Interface edits in a minibinder against a divergent PAP2 family protein

The target is a divergent PAP2 family protein from Euryarchaeota.

Target sequence: MSLITNIINFFYNPIIFPTLIAYFASVFGKIIHESINKRHLVIQVAIQDGGMPSSHTATVIGLSTAIFLHEGMSTVFWVSLVFAFVVMKDATGIRWETGQQAKVINHILKKLRMGKVVDEELKELLGHTEAQVVGGFIFGVVFSYLAHNAFFG

Starting binder sequence: SKFLKILIKKLIKQLKIAKKLRKQAKKEFKKTLKKLRKVIKKSGGSPSKKTKKLVKKLIKAHKKYKVYGSISLDIQLELDIAIILKVLEEKQ

This is the structural model for those sequences.
């Protein structure tokens, strides 16, 4: 059996594949959304935290959706769902606030024309709005469901 | 089991402490920011020794918020899993 066949069999899985589709769909959605807003192609948003929809939310909800479709309300499904909600809570709460604090600090440093008080500029793009998380949830459920049904249903 | 019941009670207590520390760091950040803005307004935007000290204090509060925030999320995850396991155990 070739290396390529082994790689395909690993990823062509009723849980892994729908989850990957949900992730990539959300990343392409972010690229399209930002590119329309800026009126040119913005690929860099694919690797950045933030943006619409939330790719972290889409991925974890896509995983829970795929597990549910494959094996129902198993113990693994419930654990995955708890993990998904903790990720969603982090994105809209603590990570969001952390990013907002960083924006305030960086603004003050620029306004005062202070040199580096820290070695690196603080990371401002953290977390998501509630709307971005809801968008991620919808992308996760829809694309994981469609992929599971199309290829494993 | 008695283990899960004891663990859940301990995690609830630890979560309350972690959330309190996180909220204190956020309050310290807001208070320091308010002081800093007043100092900047009075100085006309020129940085002073006091201004630099308050900026460093603001950054310290920000780092505390990140640390205690991360800790509270870790405990929340452990608590939620422990509750799920206890509920599943009771269904048997």
């Amino acid at each position: 059996m070739s290396l390529i066949t082994n790689i395909i069999n690993f990823f062509y899985n009723p849980i892994i594949f729908p989850t990957l589709i949900a992730y990539f769909a959300s990343v392409f959605g972010k690229i399209i959304h930002e590119s329309i807003n800026k009126r040119h192609l913005v690929i860099q948003v694919a690797i950045q935290d933030g943006g619409m929809p939330s790719s972290h939310t889409a991925t974890v909800i896509g995983l829970s959706t795929a597990i549910f479709l494959h094996e129902g309300m198993s113990t693994v499904f419930w654990v995955s769902l708890v993990f998904a909600f903790v990720v969603m809570k982090d994105a809209t709460g603590i990570r969001w606030e952390t990013g907002q604090q960083a924006k305030v600090i960086n603004h003050i440093l620029k306004k005062l024309r202070m040199g580096k008080v820290v070695d690196e500029e603080l990371k401002e793009l953290l977390g998501h709005t509630e709307a971005q998380v809801v968008g991620g949830f919808i992308f996760g459920v829809v694309f994981s469901y469609l992929a599971h049904n199309a290829f494993f249903g | 089991s008695k283990f899960l019941k004891i663990l859940i009670k301990k995690l609830i207590k630890q979560l309350k402490i972690a959330k309190k520390l996180r909220k204190q760091a956020k309050k310290e950040f807001k208070k320091t920011l308010k002081k800093l803005r007043k100092v900047i307004k009075k100085s006309g935007g020129s940085p002073s020794k006091k201004t630099k000290k308050l900026v460093k204090k603001l950054i310290k509060a920000h780092k505390k918020y990140k640390v205690y925030g991360s800790i509270s999320l870790d405990i929340q995850l452990e608590l939620d899993i422990a509750i799920i396991l206890k509920v599943l155990e009771e269904k048997q």

All structures and outcomes below are computed predictions, and none has been confirmed by experiment.

1. The F29D/L73Y/D80I variant is predicted to lose much of the affinity of the template (the best design so far, here the starting binder). In the template, binder Phe29 rests against target Gln101 and Ile105, Leu73 against target Asp90 and Ile94, and Asp80 against target Val82. The variant cannot be placed reliably, so its contacts offer no explanation, and the edits are dropped.

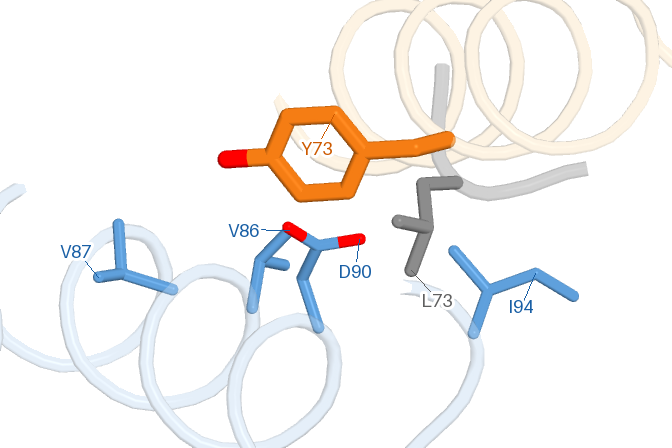
L73Y with target Val86, Val87, Asp90 and Ile94; close-ups show the old side chain in gray, the new in orange and target residues in blue. The close-ups each come from a single predicted structure, whose polar contacts are dashed; a bond that most other predictions lack is treated as absent in the text.

2. Under P47S/L73D/L88T, the modelled interface becomes weaker, and the template stands. The binder shifts, and its Asp73 forms a salt bridge with target Arg95 but lies near target Asp49, where repulsion may offset the gain. Binder Ser47 meets target Leu112 instead of Met114, while Thr88 makes only glancing contacts.

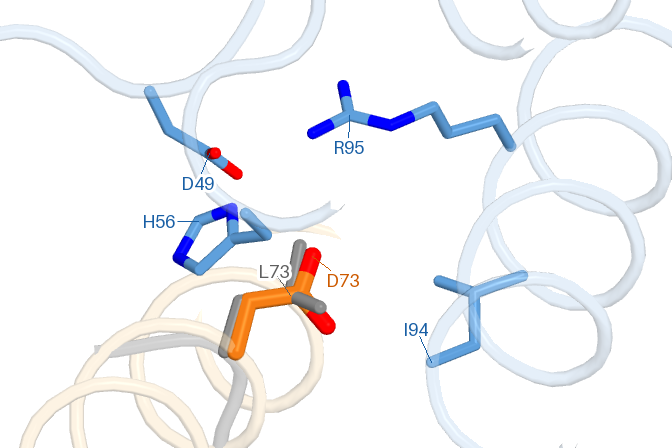
L73D, with the old binder laid onto the new pose, beside target Asp49, His56, Ile94 and Arg95.

3. For L58W/I59M/L73Y, binding is expected to fall sharply, and the edits are discarded. Binder Leu58 and Ile59 originally meet target Ile105. Larger side chains may fit poorly there or at binder position 73, but the variant has no dependable binding geometry to confirm this.

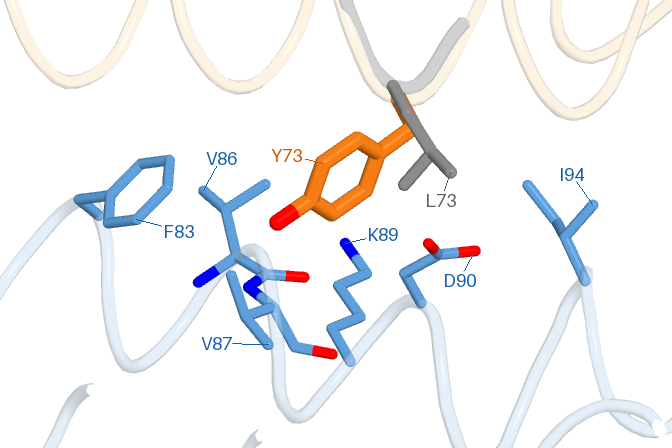
L73Y, with the variant laid onto the earlier pose, near target Val86, Val87, Asp90 and Ile94.

4. Following I40V/L77F/D80E, the binder is predicted to bind more tightly and becomes the template. Binder position 77 moves from target Phe83 and Val86 to Thr59 and Val60, Glu80 takes up target Phe83, and Val40 retains target Leu112. New hydrogen bonds join binder Asp74 to target His56 and binder Gln76 to target Asp90. The second helix seems better seated, although no single edit can be credited.

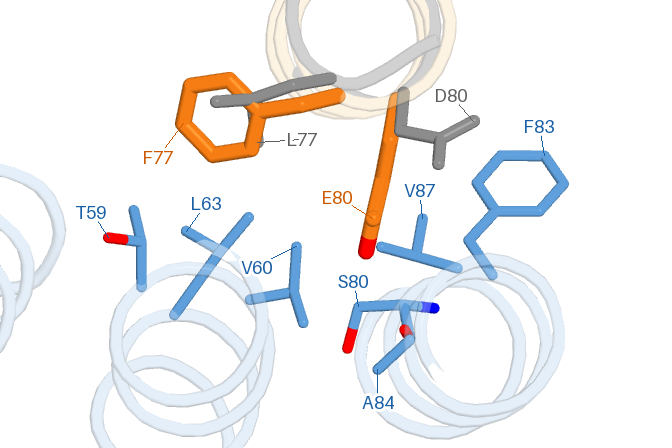
L77F/D80E, with the old binder laid onto the new pose, beside target Thr59, Val60, Leu63 and Phe83.

5. V40A/I59Y/I83L gives predicted binding on par with the template, which is retained. Binder Ala40 no longer reaches target Leu112, and Tyr59 keeps target Val118 but not Ile105. Binder Leu83, like the isoleucine before it, lies against target Phe83. The lost contacts appear either minor or compensated.

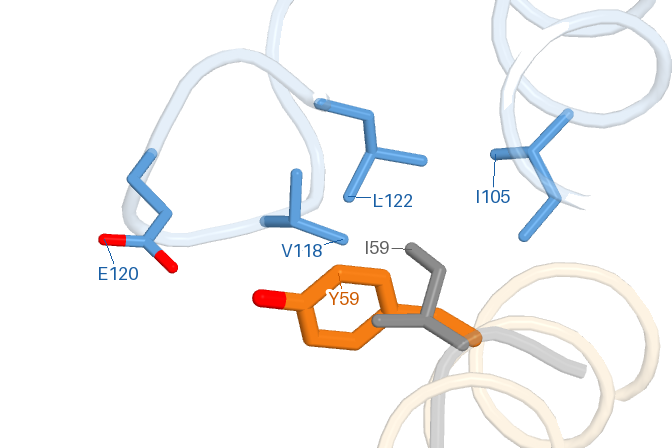
I59Y with target Ile105, Val118, Glu120 and Leu122.

6. The G69H/L73H/E80R variant is predicted to suffer a large loss of affinity and is set aside. Binder His69 reaches target Ile94 and Thr98, His73 hydrogen-bonds to target His56, and Arg80 trades target Phe83 for a salt bridge with Asp90. These gains may not repay the cost of burying polar groups and giving up the leucine's contact with target Ala91.

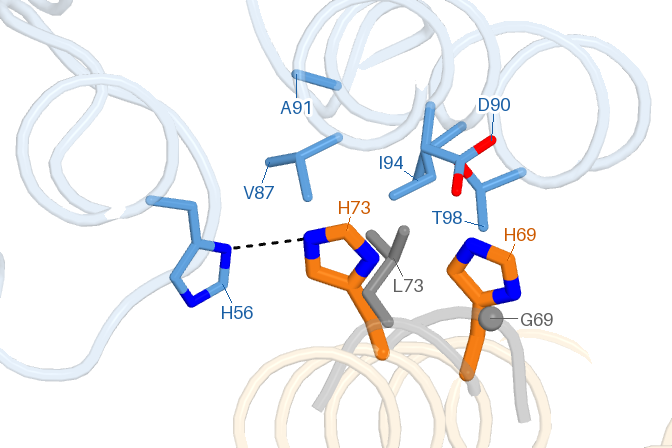
G69H/L73H with target His56, Asp90, Ala91, Ile94 and Thr98.

7. Under F29L/G45N/Y65N, the computed interface weakens, so the template is unchanged. Binder Leu29 loses target Ile105, Asn65 hydrogen-bonds to target Gln101 but loses Glu97, and the binder's loop residue Asn45 only grazes the surface. Removing both aromatic rings plausibly leaves this target helix less well covered.

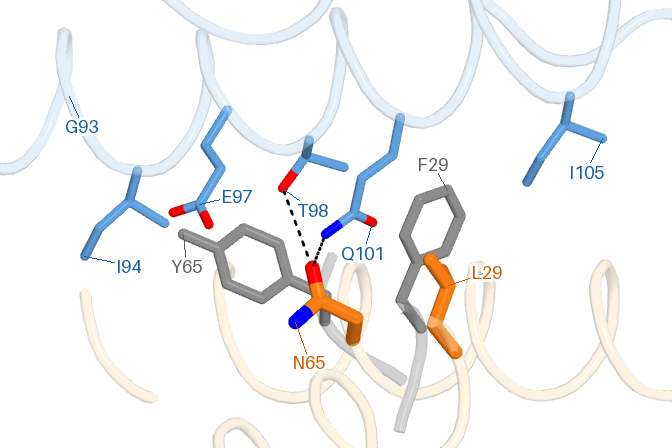
F29L/Y65N with target Glu97, Gln101 and Ile105.

8. For K63N/Q76Y/V87E, binding is expected to fall, and the edits are not kept. The salt bridge from binder Lys63 to target Glu121 disappears, as does the hydrogen bond from binder Gln76 to target Asp90. With Tyr76 against target Val86, the binder shifts and loses its hydrogen bond to target His56, which suggests that these polar links help position the helix.

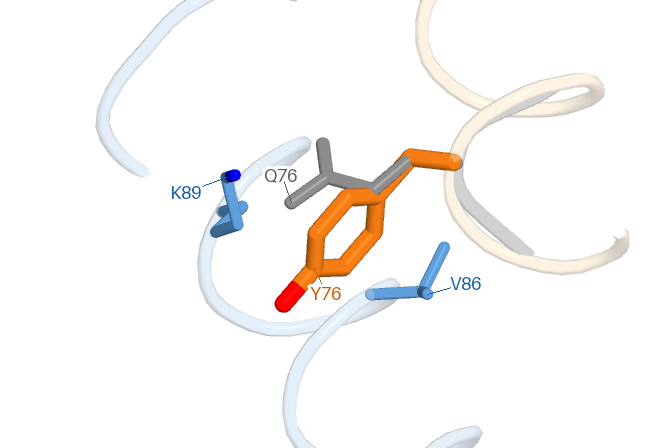
Q76Y, with the old binder laid onto the new pose, beside target Val86 and Lys89.

9. Following L33W/K63Q/I81L, the binder is predicted to bind about as tightly as the template, which stays. Binder Trp33 extends from target Val104 to Ile108, and Leu81 settles against target Leu63. However, binder Ile84 loses that same leucine and the salt bridge to target Glu121 is gone, so gains and losses may cancel.

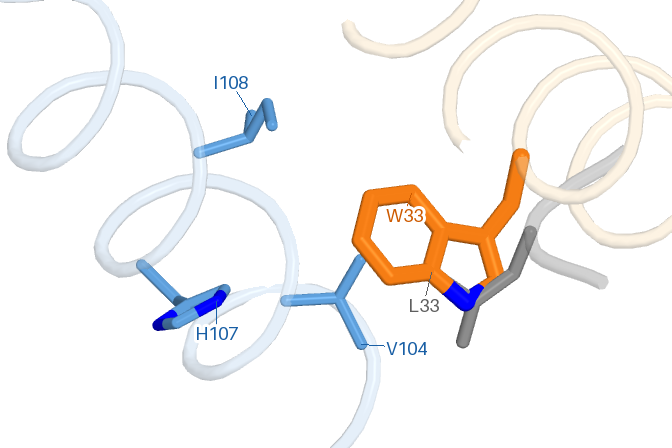
L33W with target Val104, His107 and Ile108.

10. F77V yields a better predicted binder and is carried forward. Binder Val77 keeps target Thr59 and Val60 and adds His56 and Val87, while binder Leu73 also reaches target His56. Because the edit stands alone, the gain belongs to it. A compact, branched side chain probably lets the helix sit closer than the phenyl ring allows.

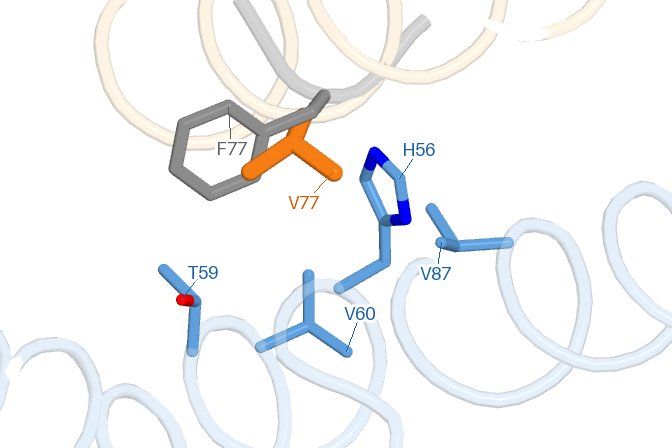
F77V with target His56, Thr59, Val60 and Val87.

11. The Y65F/E78A/L88I variant is predicted to keep roughly the template's affinity and is not adopted. Binder Phe65 still covers target Glu97 and Gln101, suggesting that the tyrosine hydroxyl is dispensable. Binder Ile88 preserves contact with target Ile15 and Val76, and binder position 78 makes no lasting contact in either form.

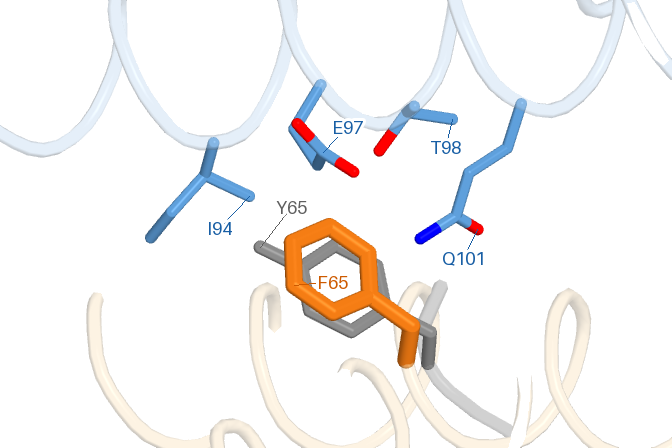
Y65F with target Ile94, Glu97, Thr98 and Gln101.

12. Under K26L/E80A/I83V, the modelled interface becomes neither clearly stronger nor weaker, and the template remains. Binder Leu26 still touches target Glu97 but cannot form the lysine's salt bridge. Binder Ala80 and Val83 both meet target Phe83, so that ring does not seem to need a long partner at position 80.

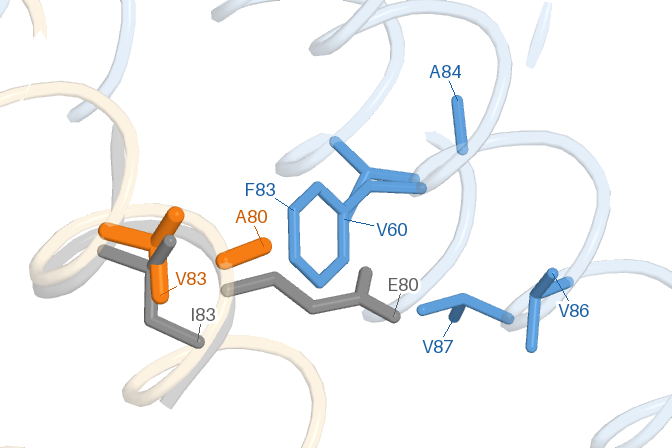
E80A/I83V with target Val60, Phe83, Val86 and Val87.

13. For K63M/Y65D/L73Y, binding is expected to fall steeply, and the design is dropped. Binder Tyr73 keeps the leucine's partners and hydrogen-bonds to the backbone of target Val87. Binder Asp65 bonds to target Thr98 and Gln101 but leaves Glu97, while Met63 only skims the target. The added bonds do not explain the loss; crowding at 73, or an acid replacing the ring near target Glu97, might.

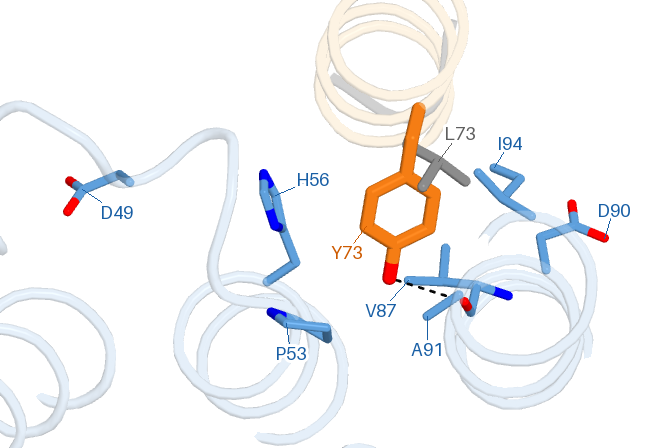
L73Y with target His56, Val87, Asp90, Ala91 and Ile94.

14. Following P47S/S70N/L73F, the binder is predicted to bind less tightly, leaving the template in place. Binder Phe73 gains target Val87 but loses Asp90, and binder Val77 loses target Thr59. Binder Ser47 remains peripheral, and Asn70 stays against target Asp49, which the like-charged binder Asp74 now approaches. The larger ring may disturb its neighbours, though its effect is not isolated.

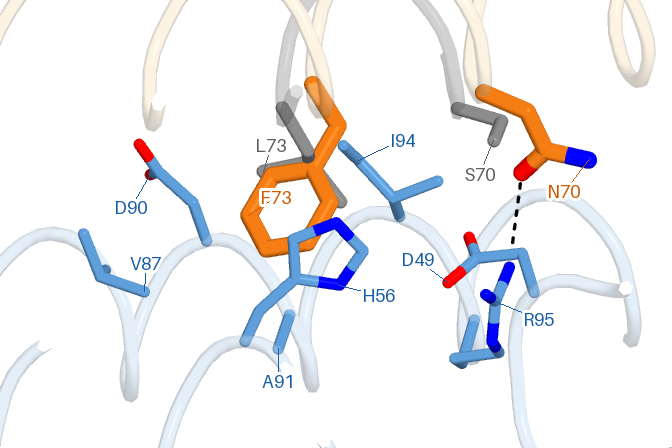
S70N/L73F with target Asp49, His56, Val87, Asp90 and Ile94.

15. K30R leaves predicted binding about level with the template and is not retained. Neither lysine nor arginine at this site in the binder's first helix engages the target consistently, which fits a neutral exchange of positive side chains.

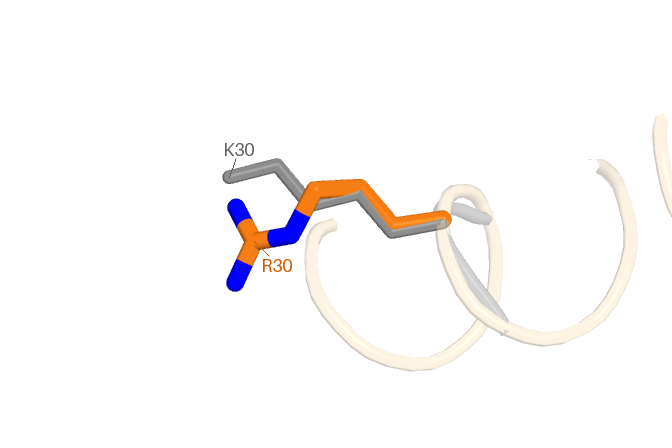
K30R, with no target residue close enough to be drawn.

16. The L36R/G69D/I81V variant is predicted to have far lower affinity and is discarded. Binder Arg36 brings a charge to the nonpolar target Ile108, Asp69 forms a salt bridge with target Arg95, and Val81 remains marginal. Binder Val40, Leu58 and Leu73 lose target Leu112, Ile105 and Asp90, respectively. Either the charge at 36 or the added side chain at 69 could be unsettling the fit.

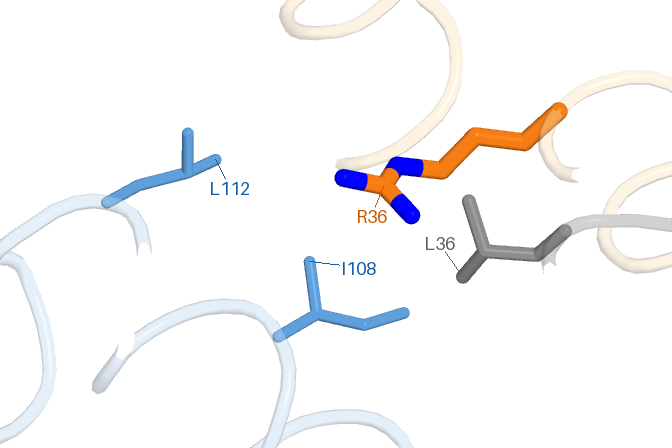
L36R with target Ile108 and Leu112.

17. Under E80A/I84S/V87L, the predicted interface becomes stronger, and this design becomes the template. Binder Leu87 lies against target Val76 and Val79, where valine only brushed the former. Binder Ser84 keeps only target Leu63 among the isoleucine's partners, but binder Leu79 and Ile83 join Ala80 around target Phe83. Smaller residues at 80 and 84 may allow a closer approach, although E80A also occurs in the neutral design 12.

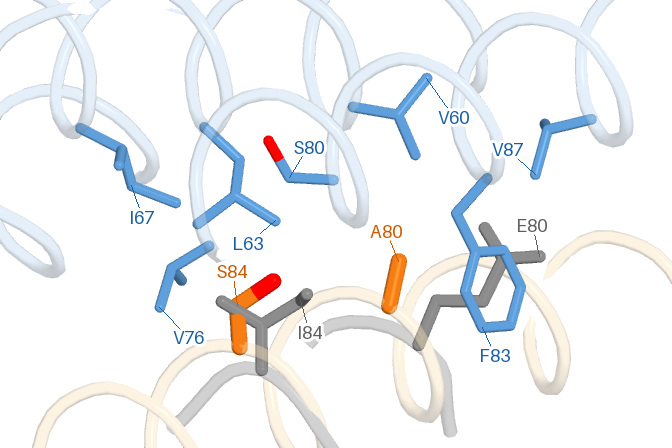
E80A/I84S with target Leu63, Val76, Ser80 and Phe83.

Design 17 is the best overall. It carries I40V/L77V/D80A/I84S/V87L relative to the starting binder and is predicted to bind far better.

Final binder sequence: SKFLKILIKKLIKQLKIAKKLRKQAKKEFKKTLKKLRKVVKKSGGSPSKKTKKLVKKLIKAHKKYKVYGSISLDIQVELAIAISLKLLEEKQ

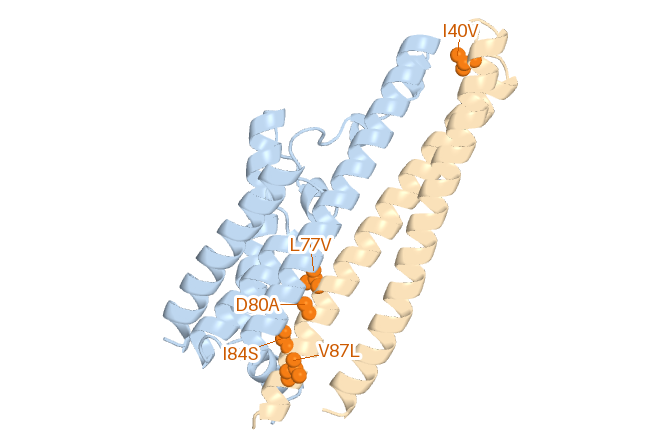
The final complex, with the target in pale blue, the binder in pale orange and side chains that differ from the start as orange spheres.

The predictions favor a binder whose second helix presents compact side chains to the target surface around His56, Thr59, Val60 and Phe83. Binder Val77 has the clearest support, as an isolated improvement over phenylalanine. Small residues at binder positions 80 and 84 and leucine at 87 are favored as a group. Binder Leu73 sits among target His56, Asp90, Ala91 and Ile94, flanked by hydrogen bonds from binder Asp74 and Gln76. Along the target helix from Glu97 to Leu112, the favored design keeps aromatic rings at binder positions 29 and 65, nonpolar residues at 36, 40 and 58, and His62, which is never edited, hydrogen-bonded to target Gln101.

The predictions disfavor every design that replaces binder Leu73, whether with tyrosine, phenylalanine, histidine or aspartate. They also disfavor designs with histidine or aspartate at binder position 69, a small polar residue at 65, tyrosine at 76, or arginine at 36 or 80, although each of these comes with other edits. New salt bridges and hydrogen bonds repeatedly appear in poorer designs, so the predictions favor close nonpolar fit, with polar contacts that leave that fit intact.